# Fitting a minibinder to an ASCH domain protein

The target is an ASCH domain-containing protein from Gordonia sputi, possibly a single domain of it.

Target sequence: MLSIHPRHARNIVNGTKTVELRKTRPHVRPGQPIAIYETIPTSAVVATCRVARIDVTPVSQMGRAVMTAACVTQRDITEYFAGRDTAYLIHLRDVSPLLDPVRLSDIRRNQEFAPPQTWHFLDRAAVDRMFLKHPSWTMIAAFMGQPV

The starting design, a 74-residue minibinder: MKLFKALKFKKEGENYIVTLKQLVDEEVTDLQAVEFAKKYLKEEKGIDIPFPNAGAYKEKSGKNTWIVFIEDSL

Predicted complex (target, then binder):
């Protein structure tokens, strides 16, 4: 599960954002299924996707193609990566919007849950605890169980 | 009128977790809790988060306690 600002989550869902940027190495692998959690004010799981690949590149070598794919400006890059030499580019594929977003209140109905502050691994038991009584459970469970 | 007071915060890497006490009986929002926590971190702790990716929830304990989490994330 990955927490994404609403503007970027909407851009992932509409296909204009295909790259997520991080300043630290993410603990994810190519083909890994990802639940997209859209943060405040939405506070819901809104989509699933997969990691296509992870590129490691010097911050100084990020060009306009990367910035367009990440839906960010040069000013954003300069400020976010201040004092960093290396950027991690997480390429996303197979974006599938949920018809019924899973709200934080729905997830917390069955358990105490803090939304992820970073990449969060979900095994099948966690998927069942979080989503079992939600209309989207079948889609999420099937997606998370699919082979690369 | 003051809606919250900060009880504690912690920093874990690029993540901040702020625990707030709700001081009013009227309903407050998670957005109000996030805005208070950002102000608290900046004004009381000197921590300015340029790309705040945040959320908040009220604990179920009945203690009028909120947990705010903020990540510095582009």
């Amino acid at each position: 599960m990955l927490s994404i600002h609403p503007r970027h989550a909407r851009n992932i869902v509409n296909g204009t954002k295909t790259v997520e940027l991080r300043k630290t190495r993410p603990h994810v692998r190519p083909g890994q299924p990802i639940a997209i959690y859209e943060t405040i004010p939405t506070s819901a799981v809104v989509a699933t996707c997969r990691v296509a690949r992870i590129d490691v590149t010097p911050v100084s070598q990020m060009g306009r193609a990367v910035m367009t794919a990440a839906c960010v400006t040069q000013r954003d890059i300069t400020e976010y990566f201040a004092g960093r030499d290396t950027a991690y580019l997480i390429h996303l594929r197979d974006v599938s919007p949920l018809l019924d977003p899973v709200r934080l209140s729905d997830i917390r109905r069955n358990q105490e849950f803090a939304p992820p502050q970073t990449w969060h691994f979900l095994d099948r038991a966690a998927v069942d605890r979080m989503f079992l009584k939600h209309p989207s459970w079948t889609m999420i469970a099937a997606f998370m169980g699919q082979p690369v | 009128m003051k809606l919250f007071k900060a009880l504690k915060f912690k920093k874990e890497g690029e993540n901040y977790i702020v625990t707030l006490k709700q001081l009013v009986d009227e309903e407050v929002t998670d957005l109000q809790a996030v805005e208070f926590a950002k102000k608290y971190l900046k004004e009381e702790k000197g921590i300015d988060i340029p790309f705040p990716n945040a959320g908040a929830y009220k604990e179920k304990s009945g203690k009028n306690t909120w947990i705010v989490f903020i990540e510095d994330s582009l």

The target's site includes a polar patch (S3, H5, Y37, T39, S43) beside hydrophobic I40, a basic pair (R22, K23), a helix bearing D76, E79 and Y80, and a stretch from L104 to W119. All structures and binding effects here are computational predictions rather than experimental measurements. Each trial mutates the binder and compares the result with the parent, meaning the best design so far.

## Trial 1

Q: Binder N53, in strand 3, hydrogen-bonds to target T39 and the backbone of S3 and H5, and rests against H5 and T39. How does N53R change affinity?

A: It is predicted to lower it sharply. No reliable binding pose emerges. Arginine is probably too long to reproduce asparagine's close hydrogen bonds.

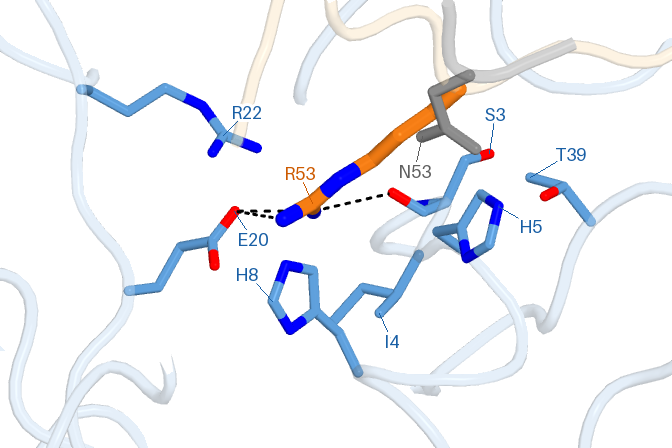
N53R near target S3, H5 and T39, with the old side chain gray, the new one orange and target residues blue. These views use one predicted model apiece and draw its polar contacts as dashes; some don't hold up in repeat predictions, and the text doesn't count them.

## Trial 2

Q: Binder N15, in strand 2, lies against target Q117, while binder loop residue V24 has no lasting target contact. Tighter or looser binding after N15Y/V24T?

A: Much looser, by prediction. The binder's placement becomes uncertain. The bulkier ring beside Q117 is a suspect, but this pair cannot separate the mutations.

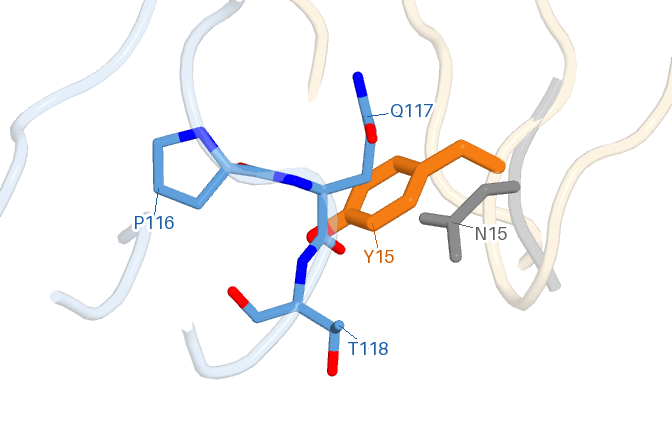
N15Y overlaid on the parent's pose, near target P116, Q117 and T118.

## Trial 3

Q: Binder N53 bonds to the polar patch. The binder's last residue, L74, touches target V72, D76 and Y80 and makes a backbone hydrogen bond to H8. Is N53Q/L74V an improvement over the parent?

A: No, it is a large predicted step backward, with no dependable pose. Both mutations conserve chemistry but alter reach, so glutamine may overshoot its partners or valine fall short.

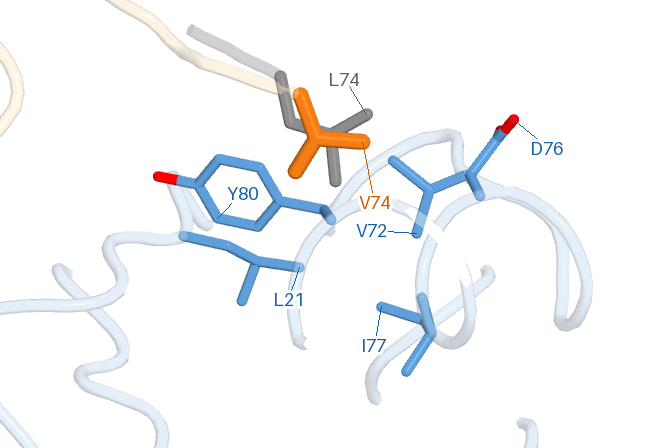
L74V beside target V72, D76 and Y80.

## Trial 4

Q: Binder F69, in strand 4, sits against target P115 and Q117. Might F69L be expected to bind more poorly?

A: No, it is expected to bind better, and it becomes the parent. L69 gives up P115 but still touches Q117 and adds a backbone hydrogen bond to it. The smaller side chain may let the strand settle closer to Q117.

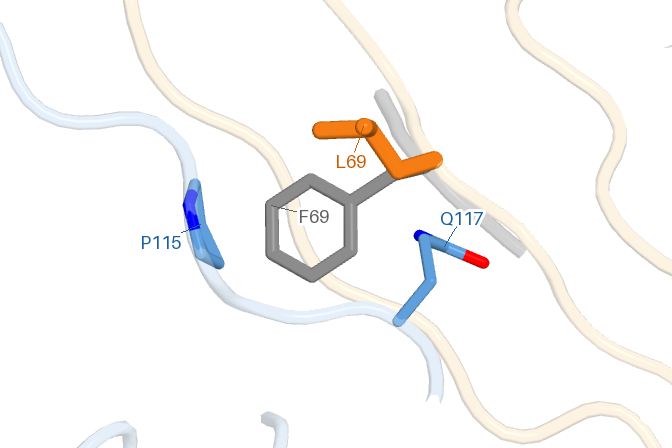
F69L beside target P115 and Q117.

## Trial 5

Q: Binder N15 touches target Q117, and binder D30, in helix 1, touches target I40. Is N15D/D30V better, worse or the same as the parent?

A: Far worse, in the prediction. No convincing complex forms, so contacts cannot explain the loss. Valine seems a natural partner for isoleucine, but adding a charge at 15 or removing one at 30 could outweigh that.

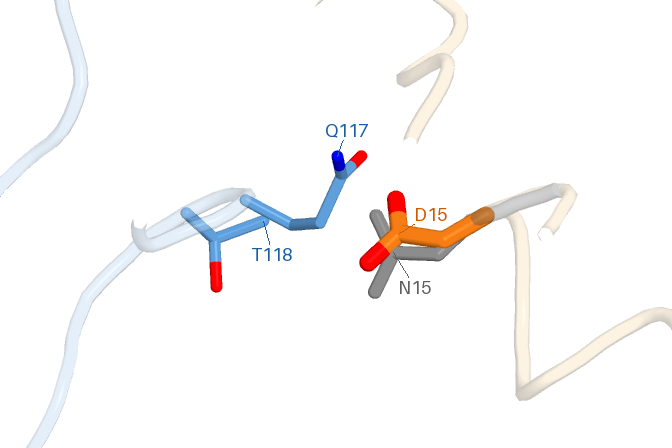
N15D overlaid on the parent's pose, near target Q117 and T118.

## Trial 6

Q: Binder N15 shares target Q117 with the parent's L69. How does N15Y alone change affinity?

A: Computed affinity falls steeply, and the binder finds no clear position. Here tyrosine is enough to cause the loss, perhaps because this parent's interface cannot adjust to the ring.

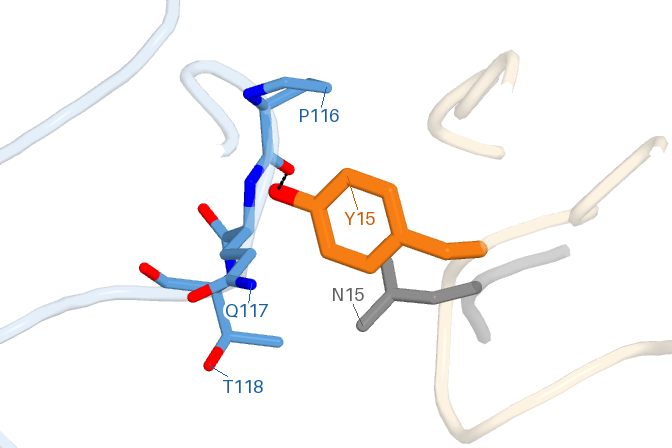
N15Y near target P116, Q117 and T118.

## Trial 7

Q: Binder loop residue E59 only grazes target R108. Tighter or looser binding after E59K?

A: Neither, really: predicted binding is about the same, and the parent stays. K59 brushes target R108 and E112. Even a charge reversal matters little, probably because this side chain mostly faces solvent.

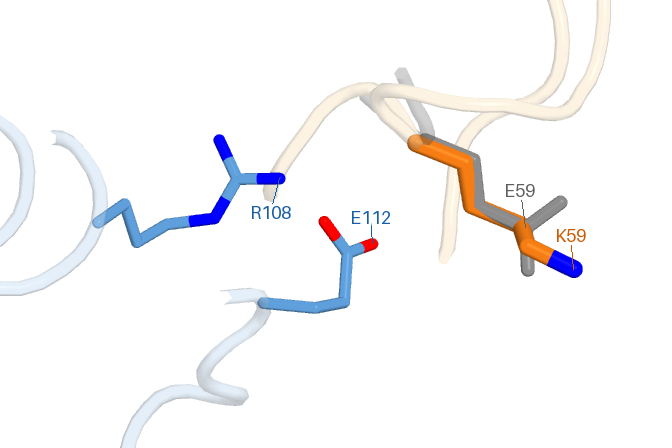
E59K near target R108 and E112.

## Trial 8

Q: Binder Y57, in strand 3, lies against target R108, A114 and P115, while binder L74 meets target V72, D76 and Y80. Is Y57A/L74H an improvement?

A: No, modelled binding is far weaker, and the pose is unresolved. Alanine removes a broad packing surface, and histidine makes a hydrophobic contact more polar. Either could be responsible.

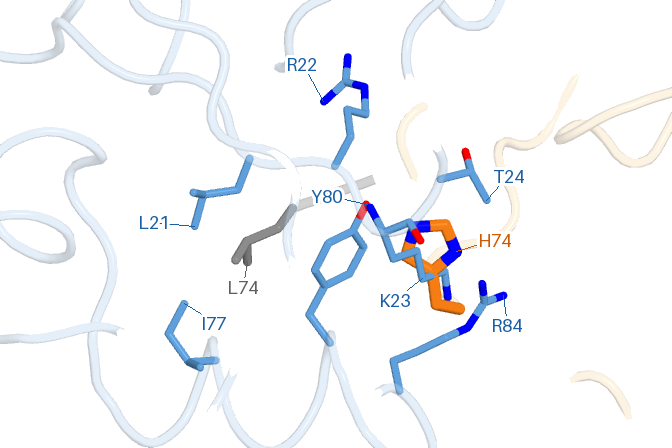
L74H overlaid on the parent's pose, near target L21, R22, I77 and Y80.

## Trial 9

Q: Binder A54, in strand 3, pairs backbone to backbone with target I40, and binder loop residue S73 hydrogen-bonds to target R22. Might A54E/S73R bind more poorly?

A: Yes, much poorer binding is expected, with no trustworthy pose. Glutamate may crowd the backbone pairing, while arginine would bring positive charge toward the target's basic pair.

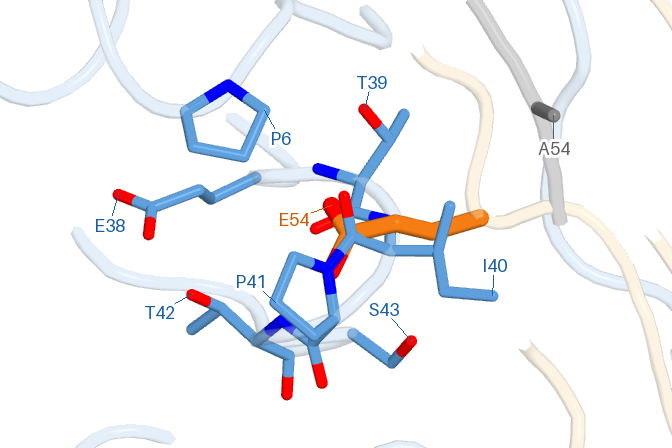
A54E overlaid on the parent's pose, near target E38, T39 and I40.

## Trial 10

Q: Binder D30 touches target I40, and binder L69 touches and hydrogen-bonds to target Q117. Is D30Y/L69I better, worse or the same?

A: Much worse, as computed, and without a clear docking arrangement. Tyrosine may be too bulky beside I40, or isoleucine's branch near the backbone may disturb strand 4's fit.

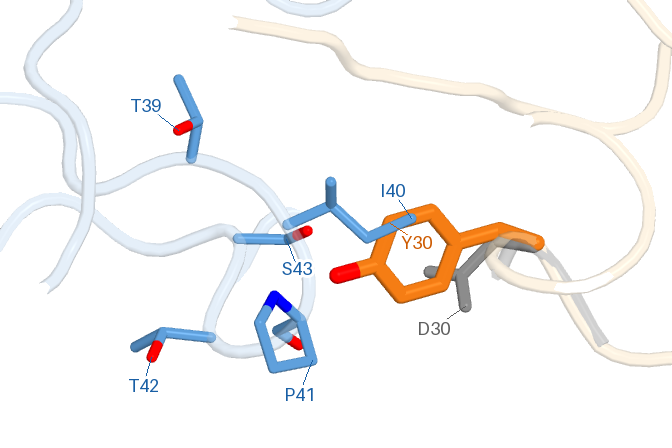
D30Y overlaid on the parent's pose, near target T39, I40 and P41.

## Trial 11

Q: Binder Y57 rests on target R108, A114 and P115, and binder D72, in strand 4, forms a salt bridge with target K23. How does Y57W/D72E change affinity?

A: It greatly lowers predicted affinity and leaves the pose in doubt. Aromatic character and negative charge are both preserved, which suggests that the extra size is unwelcome at one or both positions.

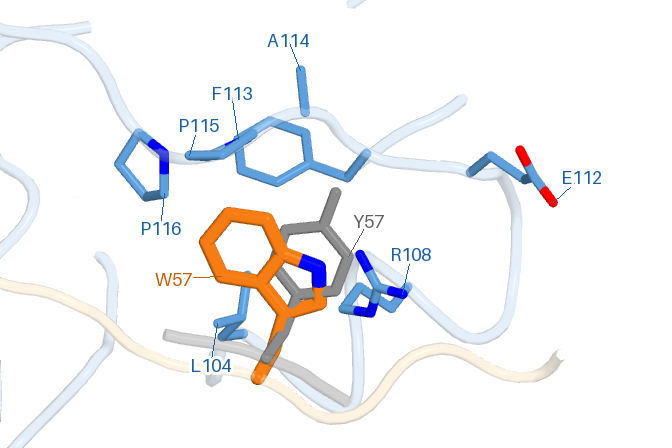
Y57W near target L104, R108, A114 and P115.

## Trial 12

Q: In the binder's loops, P50 touches target E79, while K60 touches target R108 and E112 and hydrogen-bonds to the R108 backbone. Tighter or looser after P50D/K60P?

A: Far looser, according to the prediction. D50 hardly reaches E79, and P60 keeps only the E112 contact. Repulsion between the acids at binder 50 and target 79 may contribute, as may the lost hydrogen bond.

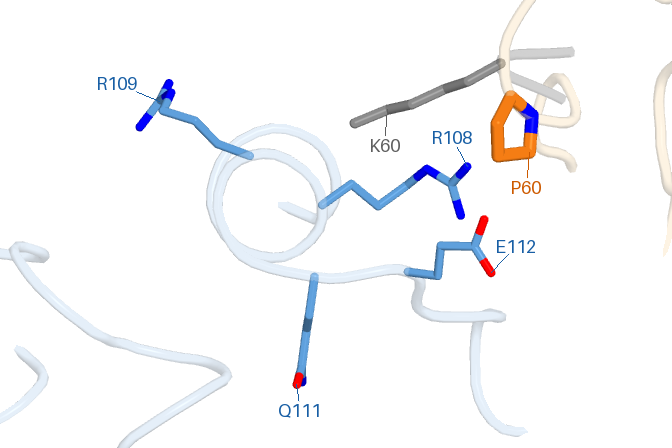
K60P near target R108, R109 and E112.

## Trial 13

Q: Binder N15 lies against target Q117, and binder G55, in strand 3, just skims target P115. Is N15Y/G55D an improvement?

A: Yes, it is a predicted improvement, and both mutations carry forward. Y15 still touches Q117. D55 hydrogen-bonds to target Y37 and S43 and nestles against Y37, I40 and P115. Binder E71 also gains a salt bridge with target R22.

N15Y alone harms this same parent in trial 6, so G55D makes the difference. Aspartate probably anchors strand 3 by reaching hydroxyl groups that glycine leaves unpartnered. Whether Y15 helps once D55 is present is untested.

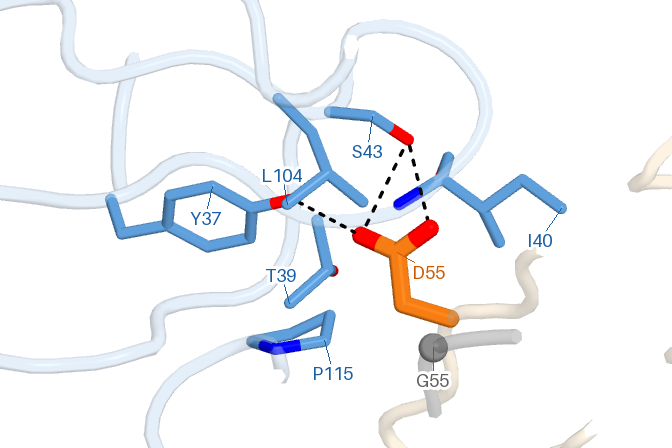
G55D among target Y37, I40, S43 and P115.

## Trial 14

Q: In the new parent, binder Y57 still contacts target R108, A114 and P115. Might Y57R bind more poorly?

A: Yes, far poorer binding is expected, and no credible pose remains. This single mutation shows that position 57 matters in its own right. Arginine probably packs less well than the ring, and R108 may repel it.

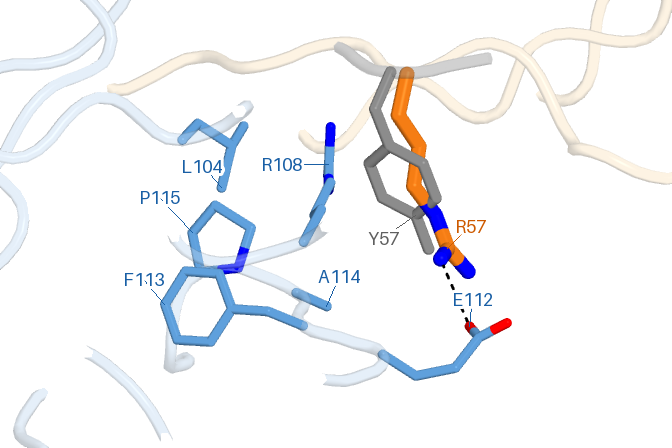
Y57R near target L104, R108 and P115.

## Trial 15

Q: In binder strand 3, A54 shares a backbone hydrogen bond with target I40, and A56 lightly brushes target L104. Is A54Y/A56L better, worse or the same?

A: Worse, as modelled. The backbone bond disappears, Y54 only grazes target T39 and I40, and L56 scarcely meets I40. Binder L31 and V34 also lose I40, and binder P50 loses target E79. New contacts, binder E14 with target R22 and binder Y15 with target W119, do not compensate. The added bulk likely pries strand 3 from the I40 loop.

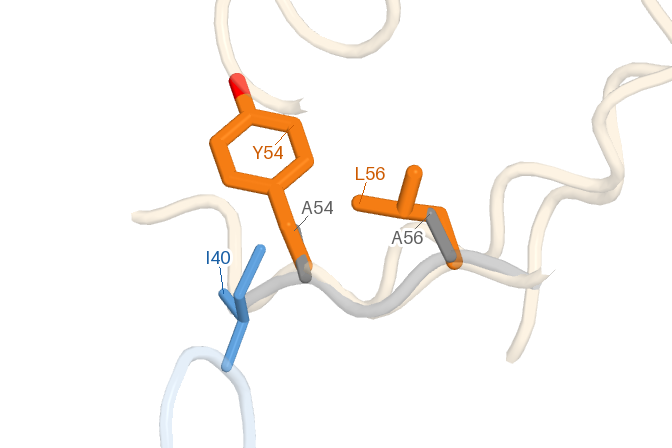
A54Y/A56L beside target I40.

## Trial 16

Q: Binder N53 now hydrogen-bonds to target T39 and the S3 backbone, and touches H5 and T39. How does N53T change affinity?

A: It lowers predicted affinity. T53 touches target I4 and T39 but makes neither hydrogen bond. Binder E71 loses its salt bridge with target R22, and binder S73 its backbone bond to target H5. Along with N53R, this suggests that asparagine's amide and its length both matter.

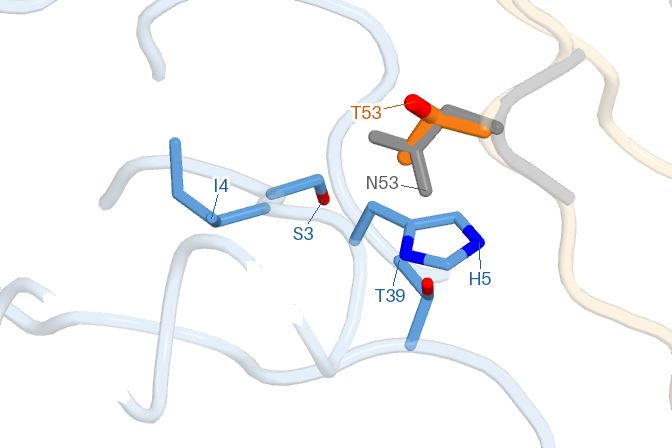
N53T among target S3, I4, H5 and T39.

## Trial 17

Q: Binder loop residue F51 lies on target D76, E79 and Y80, and binder Y57 on target R108, A114 and P115. Tighter or looser after F51R/Y57K?

A: Looser, by computation. R51 touches target H5 and forms a salt bridge with D76, but sits near positively charged R7. K57 shifts to target F113, and binder K58 and K60 lose their hydrogen bonds with R108. Despite some gains elsewhere, the flexible cations together seem poor substitutes for the rings.

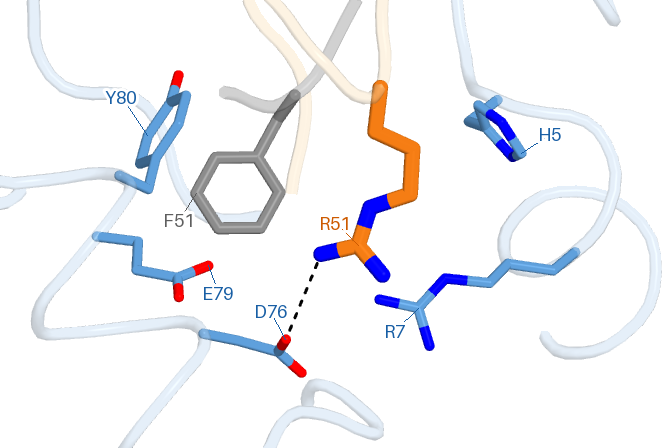
F51R near target H5, R7, D76 and Y80.

## Trial 18

Q: In binder strand 4, W66 has no persistent target contact, and L69 now rests on target P115. Is W66Y/L69F an improvement?

A: Yes, predicted binding improves, and this becomes the parent. Y66 also makes no steady contact, while F69 spans target P115, P116 and W119. Binder Y15 gains a hydrogen bond to target S3, and binder D55 and Y57 gain packing with target S43 and L104, respectively. Binder D30 and V34 release target I40, and binder F51 releases target D76.

This undoes the mutation from trial 4. With Y15 and D55 present, the ring may fit better, although an indirect contribution from W66Y cannot be excluded.

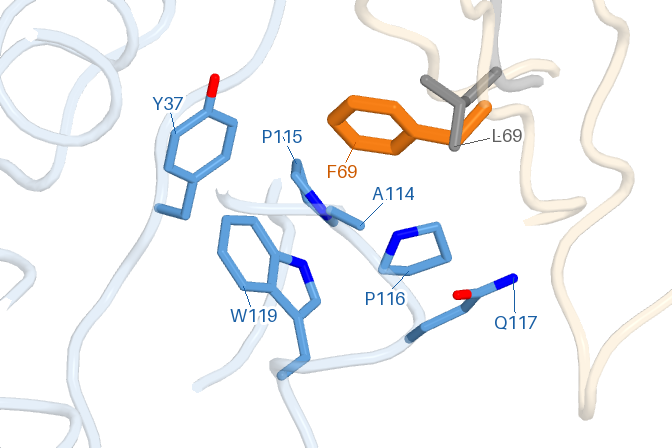
L69F near target P115, P116, Q117 and W119.

## Trial 19

Q: Binder loop residue E14 touches and hydrogen-bonds to target T24, while binder Y57 meets target L104, R108 and P115. Might E14R/Y57N bind more poorly?

A: Yes, much poorer binding is expected. R14 lands near the like charge of target R22, and N57 retains only R108. Binder K58 and D72 lose backbone hydrogen bonds to target R108 and Y80, respectively, though binder V34 regains target I40. Repulsion and lost ring packing are both plausible causes.

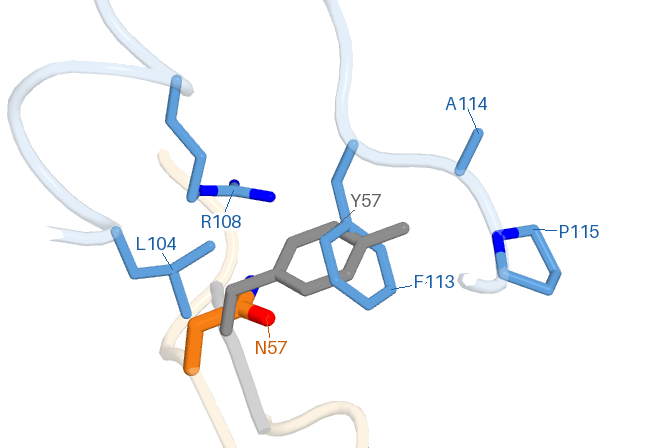
Y57N near target L104, R108 and P115.

## The resulting design

The best design comes from trial 18. It differs from the start by N15Y/G55D/W66Y and is predicted to bind far better, with a confidently modelled interface.

Final sequence: MKLFKALKFKKEGEYYIVTLKQLVDEEVTDLQAVEFAKKYLKEEKGIDIPFPNADAYKEKSGKNTYIVFIEDSL

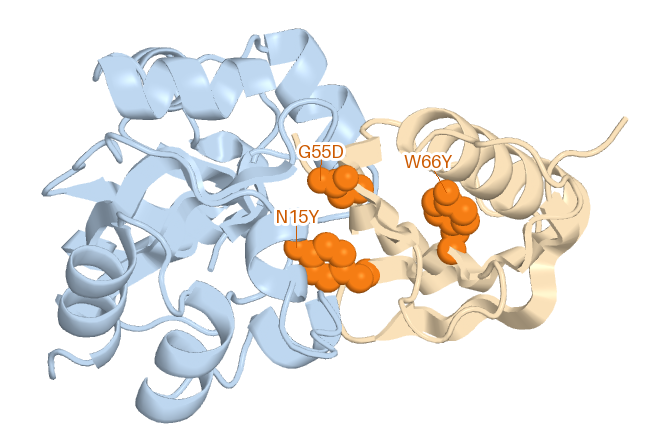
The final complex, with the target pale blue, the binder pale orange and side chains that differ from the start as orange spheres.

## What this target wants from a binder

The predictions favor short side chains where binder strand 3 meets the polar patch. Asparagine at 53 bonds to target S3 and T39, alanine at 54 allows backbone pairing with target I40, and aspartate at 55 reaches the hydroxyls of target Y37 and S43.

Around this center, they favor rings and hydrophobic packing. Binder Y57 covers target L104, R108 and P115, with binder K58 and K60 bonding to R108 alongside. Binder F51 and L74 both lie against target Y80. Binder Y15 and F69 meet target P116 and W119, but depend on context: tyrosine appears in an improved design only with D55, and leucine beats phenylalanine in the starting design. Facing target R22 and K23, the binder's acids E71 and D72 supply salt bridges.

The predictions argue against replacing N53 or Y57, the interface positions where every substitution tried belongs to a poorer design and single mutations confirm the cost. Less certainly, because the mutations come in pairs, they also disfavor bulk at binder 54 and 56, proline at 60, and positive charge near the target's basic pair.